Predicted effects of mutations in an antibody Fv against a plasmid stabilization system protein

The target is a plasmid stabilization system protein from the Patescibacteria group, possibly one domain of it.

Target sequence: MQHFLSKQFEKSFSKLSRGVKSKAIGQLTIFVVDHMDVRLNNHSLAGKWSNYRSINITGNIRAIYIEVNENTARFVDIGSHPKLYG

Starting antibody, VH and VL, each chain numbered sequentially from 1: VH: EVQLVESGGDLVKPGGSLKLSCAASGFTFSSYTMSWVRQTPDKRLEWVATISDDGSYTYYPDTVKGRFTISRDNAKNTLYLQMSSLKSEDTAMYYCTRTDMPPSDDDPGKAYWGQGTSVTVSS VL: NIMMTQSPSSLAVSAGEKVTMNCKSSQSSSYGSISGNLFAWYQQKPGQSPKLLIYWASYRASGVPDRFTGSGSGTDFTLTISSVQTEDLAVYYCHQTNFTPTSTFGGGTKLEIK

The predicted pose of the binder on its target:
Amino acid sequence: MQHFLSKQFEKSFSKLSRGVKSKAIGQLTIFVVDHMDVRLNNHSLAGKWSNYRSINITGNIRAIYIEVNENTARFVDIGSHPKLYG
Amino acid sequence: EVQLVESGGDLVKPGGSLKLSCAASGFTFSSYTMSWVRQTPDKRLEWVATISDDGSYTYYPDTVKGRFTISRDNAKNTLYLQMSSLKSEDTAMYYCTRTDMPPSDDDPGKAYWGQGTSVTVSS
Amino acid sequence: NIMMTQSPSSLAVSAGEKVTMNCKSSQSSSYGSISGNLFAWYQQKPGQSPKLLIYWASYRASGVPDRFTGSGSGTDFTLTISSVQTEDLAVYYCHQTNFTPTSTFGGGTKLEIK
Repeated sequence: MQHFLSKQFEKSFSKLSRGVKSKAIGQLTIFVVDHMDVRLNNHSLAGKWSNYRSINITGNIRAIYIEVNENTARFVDIGSHPKLYG
Repeated sequence: EVQLVESGGDLVKPGGSLKLSCAASGFTFSSYTMSWVRQTPDKRLEWVATISDDGSYTYYPDTVKGRFTISRDNAKNTLYLQMSSLKSEDTAMYYCTRTDMPPSDDDPGKAYWGQGTSVTVSS
Repeated sequence: NIMMTQSPSSLAVSAGEKVTMNCKSSQSSSYGSISGNLFAWYQQKPGQSPKLLIYWASYRASGVPDRFTGSGSGTDFTLTISSVQTEDLAVYYCHQTNFTPTSTFGGGTKLEIK
């Protein structure tokens, strides 16, 4: 799966702790290799994020993306539940 | 103390095969991604292979893909590199590494390299 | 593939002098600032294995003296030694990864002390 990181994603990523950044890099690597790997808990979203998908970074941190086409994902934000859905 | 000890380097002829080993100690081996990196006689460093902690994913550059196989035995704390169809350009010092690629949550500022094992491919 | 270009290929300086070396990555800027979180500098002294010096472009590894400073983002990275010591005689390698994953080292910068 090809991917792009939006400016908002970069901004949100920059505010994460070192440990969470480390986990995010790990999860993004898994995503590129196999975006449906069970460790990602990849699932569709509803409401505000209709047509977007989520992958887990930590127990509380998620990365949100949209499939631009069959082979390309654009990550649009990363953060905790309150930040993303509030 | 983290230790990585490579072995199995030898002089082989072109087209030959060789299996390298790396004995790991001082850390929970099964929790870490492991890699092989080689240093050619001109001192260039080249990534050769990476294997995930449980061995479910392996990665190779095009230069060795199809000729080299990385594997691990987590019960024996050992990393392997099976090399086949060896060429003169495979001549190098082969290092076993635990590097953060991606960085580890536990130890983001640390990388460990063995002392290397020498492989020479010459007719 | 990531192509890494280090410059200069070698230099010789007197102890106490400031040294700057550069690394340019051909990797796409689609990672933006996050490319720095995939970039490192290694030091290899004569007869030794490479040793991590700087990770995430600018963080010193454990035990690395304050005279070593990494900087840069995107495709352009710099290692600076503010006051070179005789023990800094080494080859310095930059290192870039991505999420494919792939891993590439630069060709190295050889530092000699006059």

Every structure and every binding change described here comes from computer modelling, and none of it has been tested at the bench.

The first mutant carries one mutation, VL W56S in CDR-L2, which puts a small polar side chain where a large aromatic one was. Does binding hold up?

Result: No. The mutant is expected to be a much weaker binder, so the starting design remains the best design so far. W56 lies against target residues R18, K21, S22 and I25. With S56 the model no longer settles on a placement it trusts. A likely reason is that serine is too small and too polar to replace the broad indole surface, which can cover both I25 and the long side chains of R18 and K21.

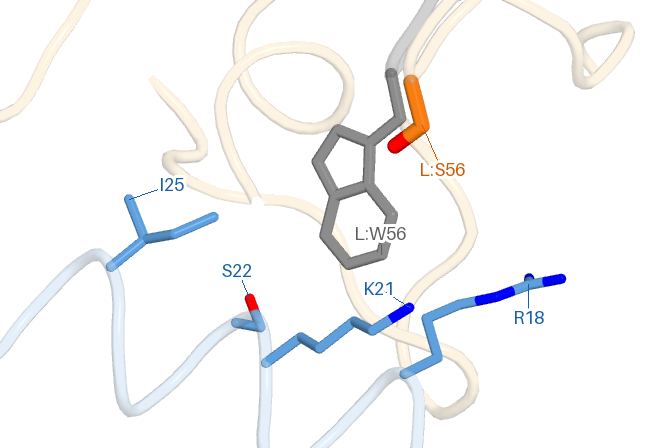
Close-up of VL W56S, with the old side chain in gray, the new one in orange and target residues R18, K21, S22 and I25 in blue. The close-ups each come from a single predicted structure, whose polar contacts are dashed; the text goes by what most predictions agree on, which may be fewer bonds.

The next mutant combines VH T33S in CDR-H1 with VH P103E in CDR-H3. One mutation trims a methyl group; the other brings in a negative charge. What happens to affinity?

Result: Computed binding goes up, and T33S/P103E becomes the best design so far. Residue 33 has no steady target contact before or after. P103 only grazes target S22 and I25, and E103 only grazes target G19. The larger change is at the neighbouring VH D105, which now lies against target S17 and hydrogen-bonds to R18, through its backbone and also from its side chain to the R18 backbone. An acidic residue plausibly suits this area, where target R18 and K23 are positively charged, but the two mutations were not separated.

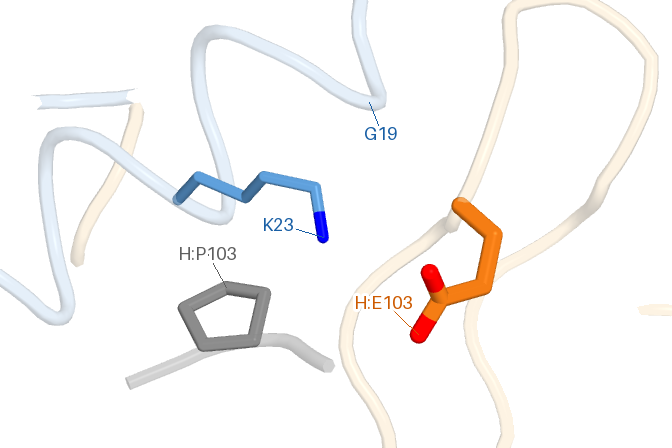
Close-up of VH P103E, with the old binder laid onto the new pose and target residues G19 and K23 drawn.

Now VH D107K, near the end of CDR-H3, is joined with VL I34L in CDR-L1. The first reverses a charge; the second swaps one greasy side chain for another of the same size. Is the pair a help or a hindrance?

Result: A predicted gain, and D107K/I34L is carried forward. D107 just touches target R18, while K107 has no steady contact. I34 rests on target F9, E10 and F13; L34 keeps E10 and F13 but trades F9 for L5. VH E103 gains a backbone-to-backbone hydrogen bond with target G19, while D105 loses its contact with S17 and its hydrogen bonds to R18. These mixed changes don't explain the gain, and neither mutation can be given the credit.

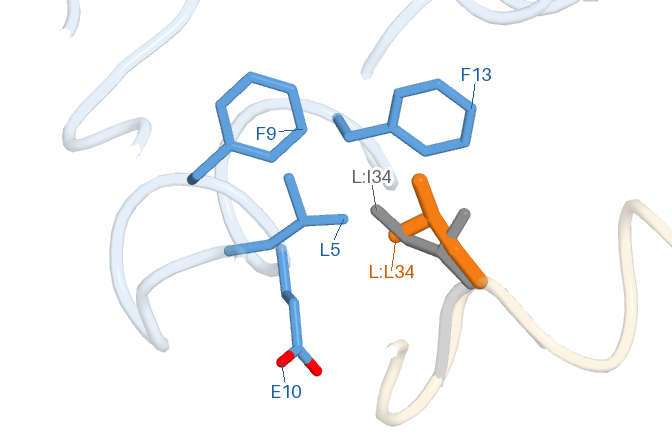
Close-up of VL I34L, with target residues L5, F9, E10 and F13 drawn.

The next mutant pairs VH Y59W in CDR-H2 with VL P101V in CDR-L3. Does a larger aromatic, together with a more flexible residue in place of proline, change the outcome?

Result: Hardly at all. Computed binding stays about level, and the best design so far is kept. W59 still covers target V33, as Y59 does. V101 touches target T29 more lightly than P101, and VL F99 loses its contact with V32. One reading is that either aromatic ring can cover V33, so little is won by the larger one.

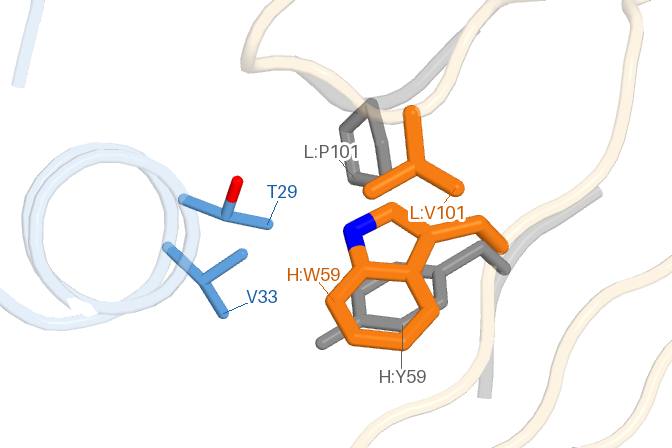
Close-up of VH Y59W and VL P101V, with target residues T29 and V33 drawn.

VH E103V is tried alone in CDR-H3, replacing an acid with a hydrophobic side chain. Does the charge matter here?

Result: It appears to. The mutant is expected to be a far weaker binder and is dropped. E103 shares a backbone-to-backbone hydrogen bond with target G19, and with V103 no dependable pose is found. Valine also has a backbone, so the lost bond is not a full explanation. Losing a negative charge near the basic R18 and K23 is a reasonable inference.

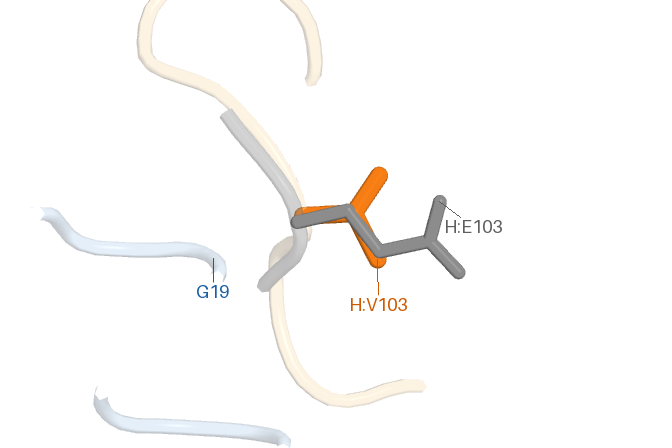
Close-up of VH E103V, laid onto the earlier design's pose, with target residue G19 drawn.

Two small trims come next: VH S104A in CDR-H3 and VL S30G in CDR-L1. Can these serines be spared?

Result: The mutant shows a predicted loss, and the best design so far stands. A104 brushes target R18 just as S104 does. S30 lightly touches target F4 and L5, whereas G30 forms a backbone-to-backbone hydrogen bond with L5. On contacts alone this looks harmless or even helpful, so the loss is unexplained. Glycine's extra flexibility may contribute, but the pair was not split.

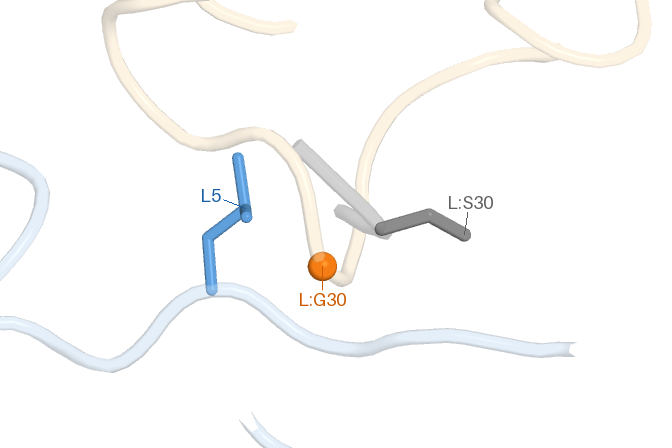
Close-up of VL S30G, with target residue L5 drawn.

VL Y31R, in CDR-L1, exchanges an aromatic ring for a long, positively charged chain. Is that a fair trade?

Result: No; it is expected to reduce affinity severely, and the mutation is not kept. Y31 lies against target H3, but R31 merely brushes target E10. The damage spreads within VL: S33 loses its backbone hydrogen bond to E10, L34 its contact with E10, and W56 its contact with I25. Arginine's opposite charge to E10 evidently doesn't make up for the missing ring.

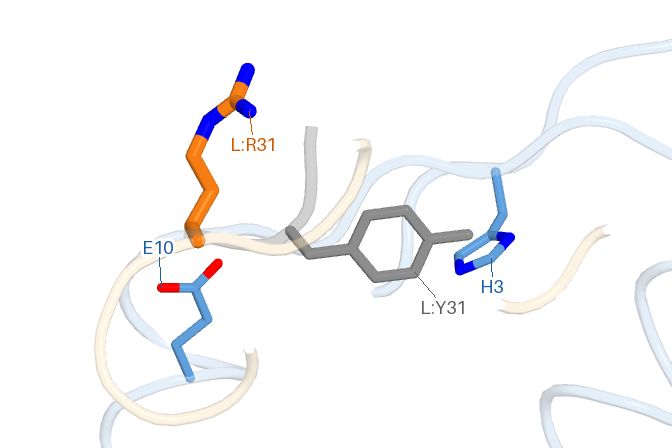
Close-up of VL Y31R, with target residues H3 and E10 drawn.

In CDR-L3, VL T100Y and VL P101Y together place two tyrosines side by side. Do two more rings mean more binding?

Result: Computed binding goes down, so the pair is set aside. The new rings do find partners: Y100 lies on target V32 and Y101 on target V33. In exchange, the P101 contact with T29 goes, Y31 loses H3, and F99 loses both T29 and V32. The likely cause is bulk, with the added rings crowding side chains that were already well placed.

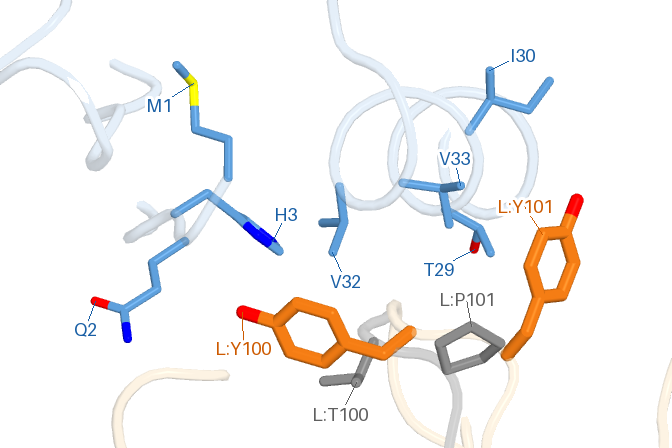
Close-up of VL T100Y and P101Y, with target residues M1, Q2, H3, T29, I30, V32 and V33 drawn.

VH E103G in CDR-H3 is combined with VL F99I in CDR-L3. One removes a charged side chain, the other an aromatic ring. How does the mutant fare?

Result: It is predicted to bind far more weakly, and the best design so far is unchanged. G103 only skims target R18 and G19, without the hydrogen bond to G19, and VH D105 loses its salt bridge with R18. I99 keeps L28, T29 and V32 and adds a backbone hydrogen bond to T29, but gives up H3 and I25. VL T100 gains V32. Isoleucine probably reaches across less of the surface than phenylalanine, though the two mutations can't be weighed separately.

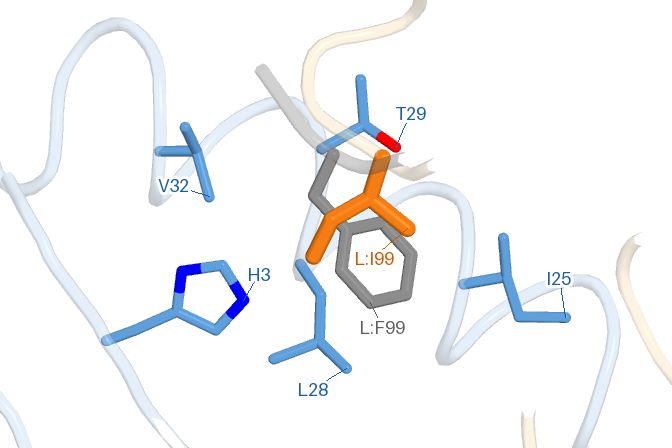
Close-up of VL F99I, with target residues H3, I25, L28, T29 and V32 drawn.

Next come VH M101L in CDR-H3 and VL L38W in CDR-L1, both hydrophobic replacements for hydrophobic residues. Is keeping the character enough?

Result: Not for this pair, which is expected to be a far weaker binder and goes no further. M101 covers target S22 and I25, and L38 lightly touches I25. The mutant gives no trustworthy pose. Tryptophan is much bulkier than leucine and may not fit near I25, but M101L could also be at fault.

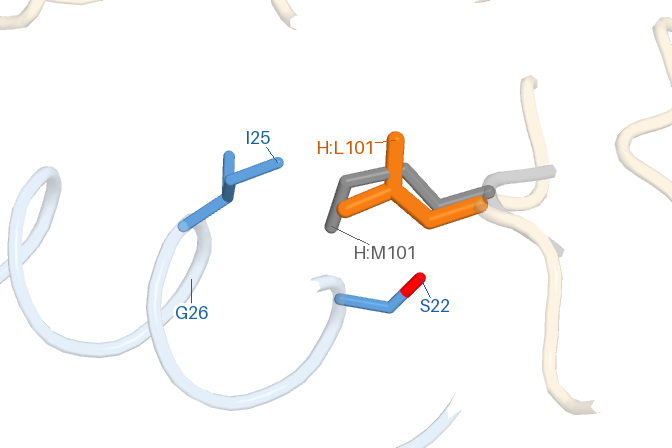
Close-up of VH M101L, with target residues S22, I25 and G26 drawn.

VL L34G/L38T strips down two hydrophobic positions in CDR-L1. Can the loop manage without them?

Result: Apparently not: a large predicted loss, and the best design so far is retained. L34 rests on target L5, E10 and F13, and L38 grazes I25. After the change the model has no reliable placement to offer. Loss of hydrophobic surface is the natural inference, with the share of each mutation unknown.

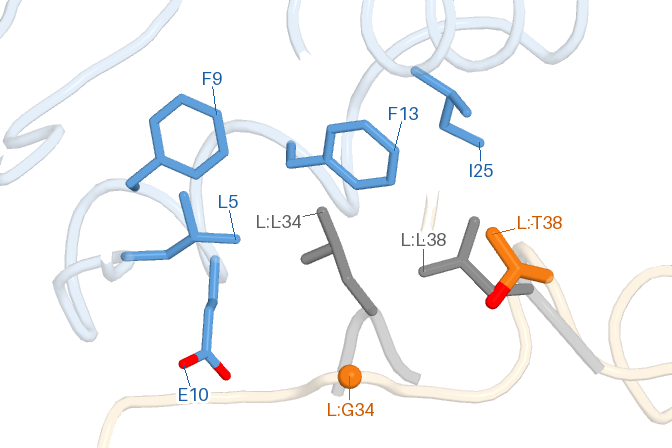
Close-up of VL L34G and L38T, laid onto the earlier design's pose, with target residues L5, F9, E10, F13 and I25 drawn.

VL L34I, which restores the starting residue in CDR-L1, is joined with VL P101F in CDR-L3. Does the combination improve matters?

Result: This mutant is expected to be a weaker binder, and it is not adopted. I34 trades target L5 for F9 while keeping E10 and F13. F101 still lies on T29, as P101 does, and VL T100 gains V32. No contact is lost that accounts for the decline; the added bulk of F101 is one possible cause.

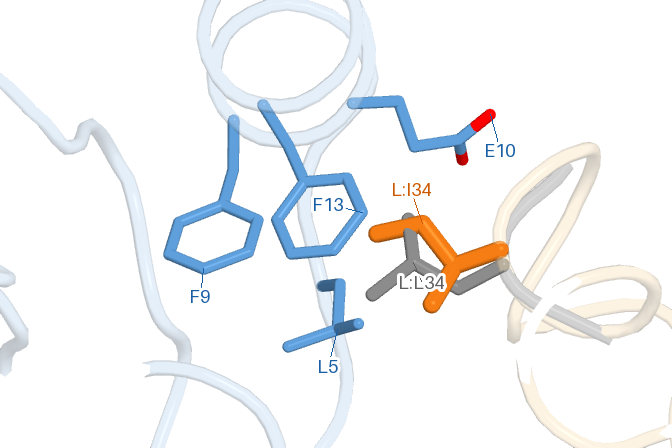
Close-up of VL L34I, with target residues L5, F9, E10 and F13 drawn.

Now VL L34I is made alone, leaving P101 in place. Is the outcome any different?

Result: It is. The mutation is expected to enhance affinity, and it joins the best design so far. I34 again meets target F9, E10 and F13. Nearby, Y31 gains a hydrogen bond to H3, and L38 now lies firmly on I25. Isoleucine's shape seems to suit this patch slightly better than leucine's. Comparison with the previous mutant points to P101F as the harmful partner there. It also suggests that the earlier gain from D107K/I34L came from D107K, although contacts don't show why.

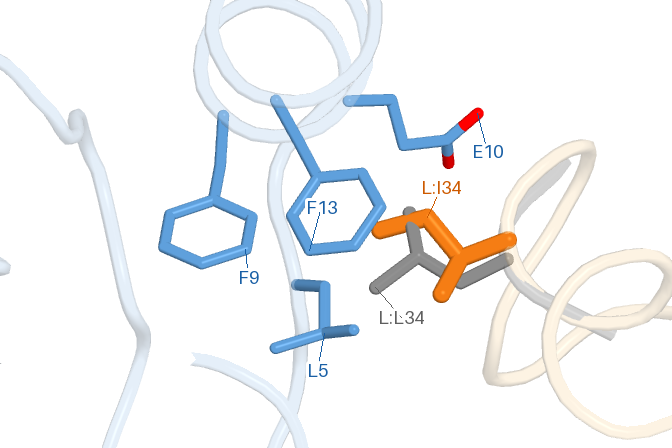
Close-up of VL L34I made alone, with target residues L5, F9, E10 and F13 drawn.

VL G32P places the most rigid residue where the most flexible one was, in CDR-L1. Can the loop accept it?

Result: Poorly, it seems, as computed binding falls and G32 stays. G32 only grazes target E10, and P32 has no steady contact, so the effect is indirect. I34 loses F9 and E10, and VH Y57 moves from D34 to R39. Y31 gains L5 and S33 gains packing against E10, but these don't compensate. Proline probably restricts the loop's shape.

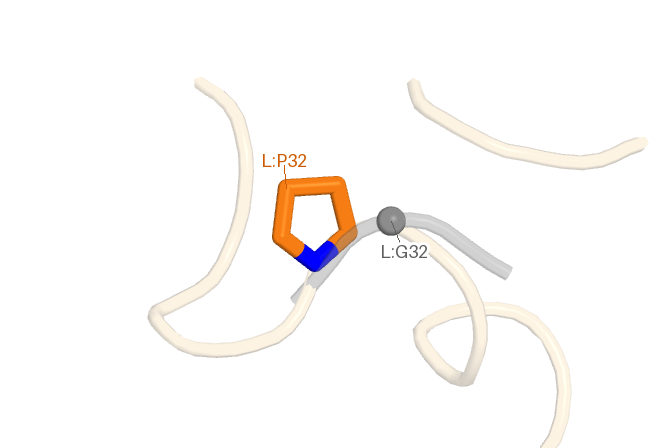
Close-up of VL G32P, with the old binder laid onto the new pose and no target residue close enough to be drawn.

VH D53G in CDR-H2 and VH D105A in CDR-H3 remove two negative charges at once. What is the cost?

Result: A steep one. The mutant is predicted to be a far weaker binder, and the best design so far is unaltered. D53 barely reaches target R39, whereas D105 forms a salt bridge with target R18. With both changed, no credible pose remains. The lost salt bridge is the more likely cause, but D53G was never tested by itself.

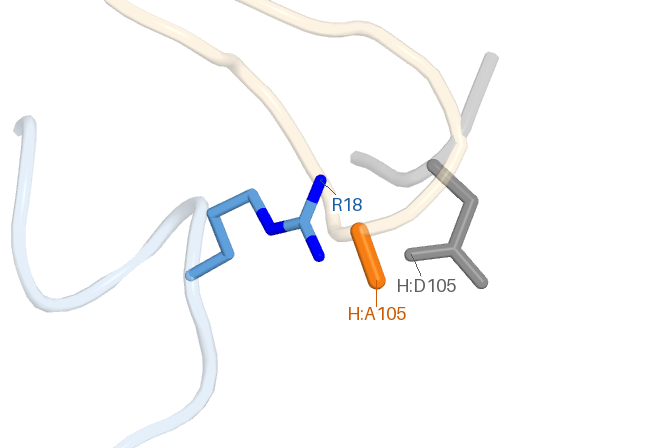
Close-up of VH D105A, laid onto the earlier design's pose, with target residue R18 drawn.

The overall best is therefore the design that took in L34I. Because that mutation restores the original VL, it differs from the start only by VH T33S/P103E/D107K, and it is expected to be a far stronger binder than the start.

Final design: VH: EVQLVESGGDLVKPGGSLKLSCAASGFTFSSYSMSWVRQTPDKRLEWVATISDDGSYTYYPDTVKGRFTISRDNAKNTLYLQMSSLKSEDTAMYYCTRTDMPESDDKPGKAYWGQGTSVTVSS VL: NIMMTQSPSSLAVSAGEKVTMNCKSSQSSSYGSISGNLFAWYQQKPGQSPKLLIYWASYRASGVPDRFTGSGSGTDFTLTISSVQTEDLAVYYCHQTNFTPTSTFGGGTKLEIK

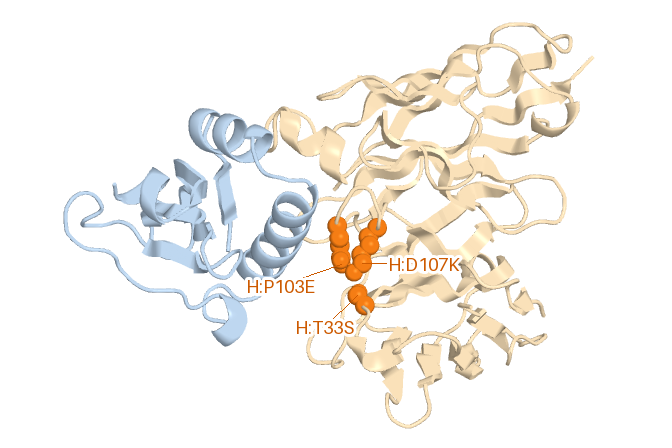
The whole final complex, with the target in pale blue, the binder in pale orange and the side chains that differ from the start as orange spheres.

What the predictions favor for this target is a greasy, aromatic VL surface beside an acidic CDR-H3. In VL, position 56 wants tryptophan over target R18, K21 and S22, and position 31 wants tyrosine against H3; serine and arginine there are costly. Position 34 wants a hydrophobic side chain, isoleucine a little ahead of leucine, facing F9, E10 and F13. F99 spans H3, I25, L28, T29 and V32 and is best kept, though its one replacement came with another mutation. P101 suits T29: valine brought no gain in a pair, and large aromatics there went with losses. G32 should not become proline.

In VH, position 103 favors glutamate over proline, valine or glycine, most clearly over valine, which was tested alone. D105 should keep its negative charge opposite R18, with some doubt because D53 changed alongside it. Y57 and Y59 cover V33, and tryptophan at 59 appears tolerable. M101 and VL L38 both meet I25 and are safest unchanged, though their separate roles are unresolved. Lysine at 107 looks favorable without a visible reason, and the value of T33S remains unknown.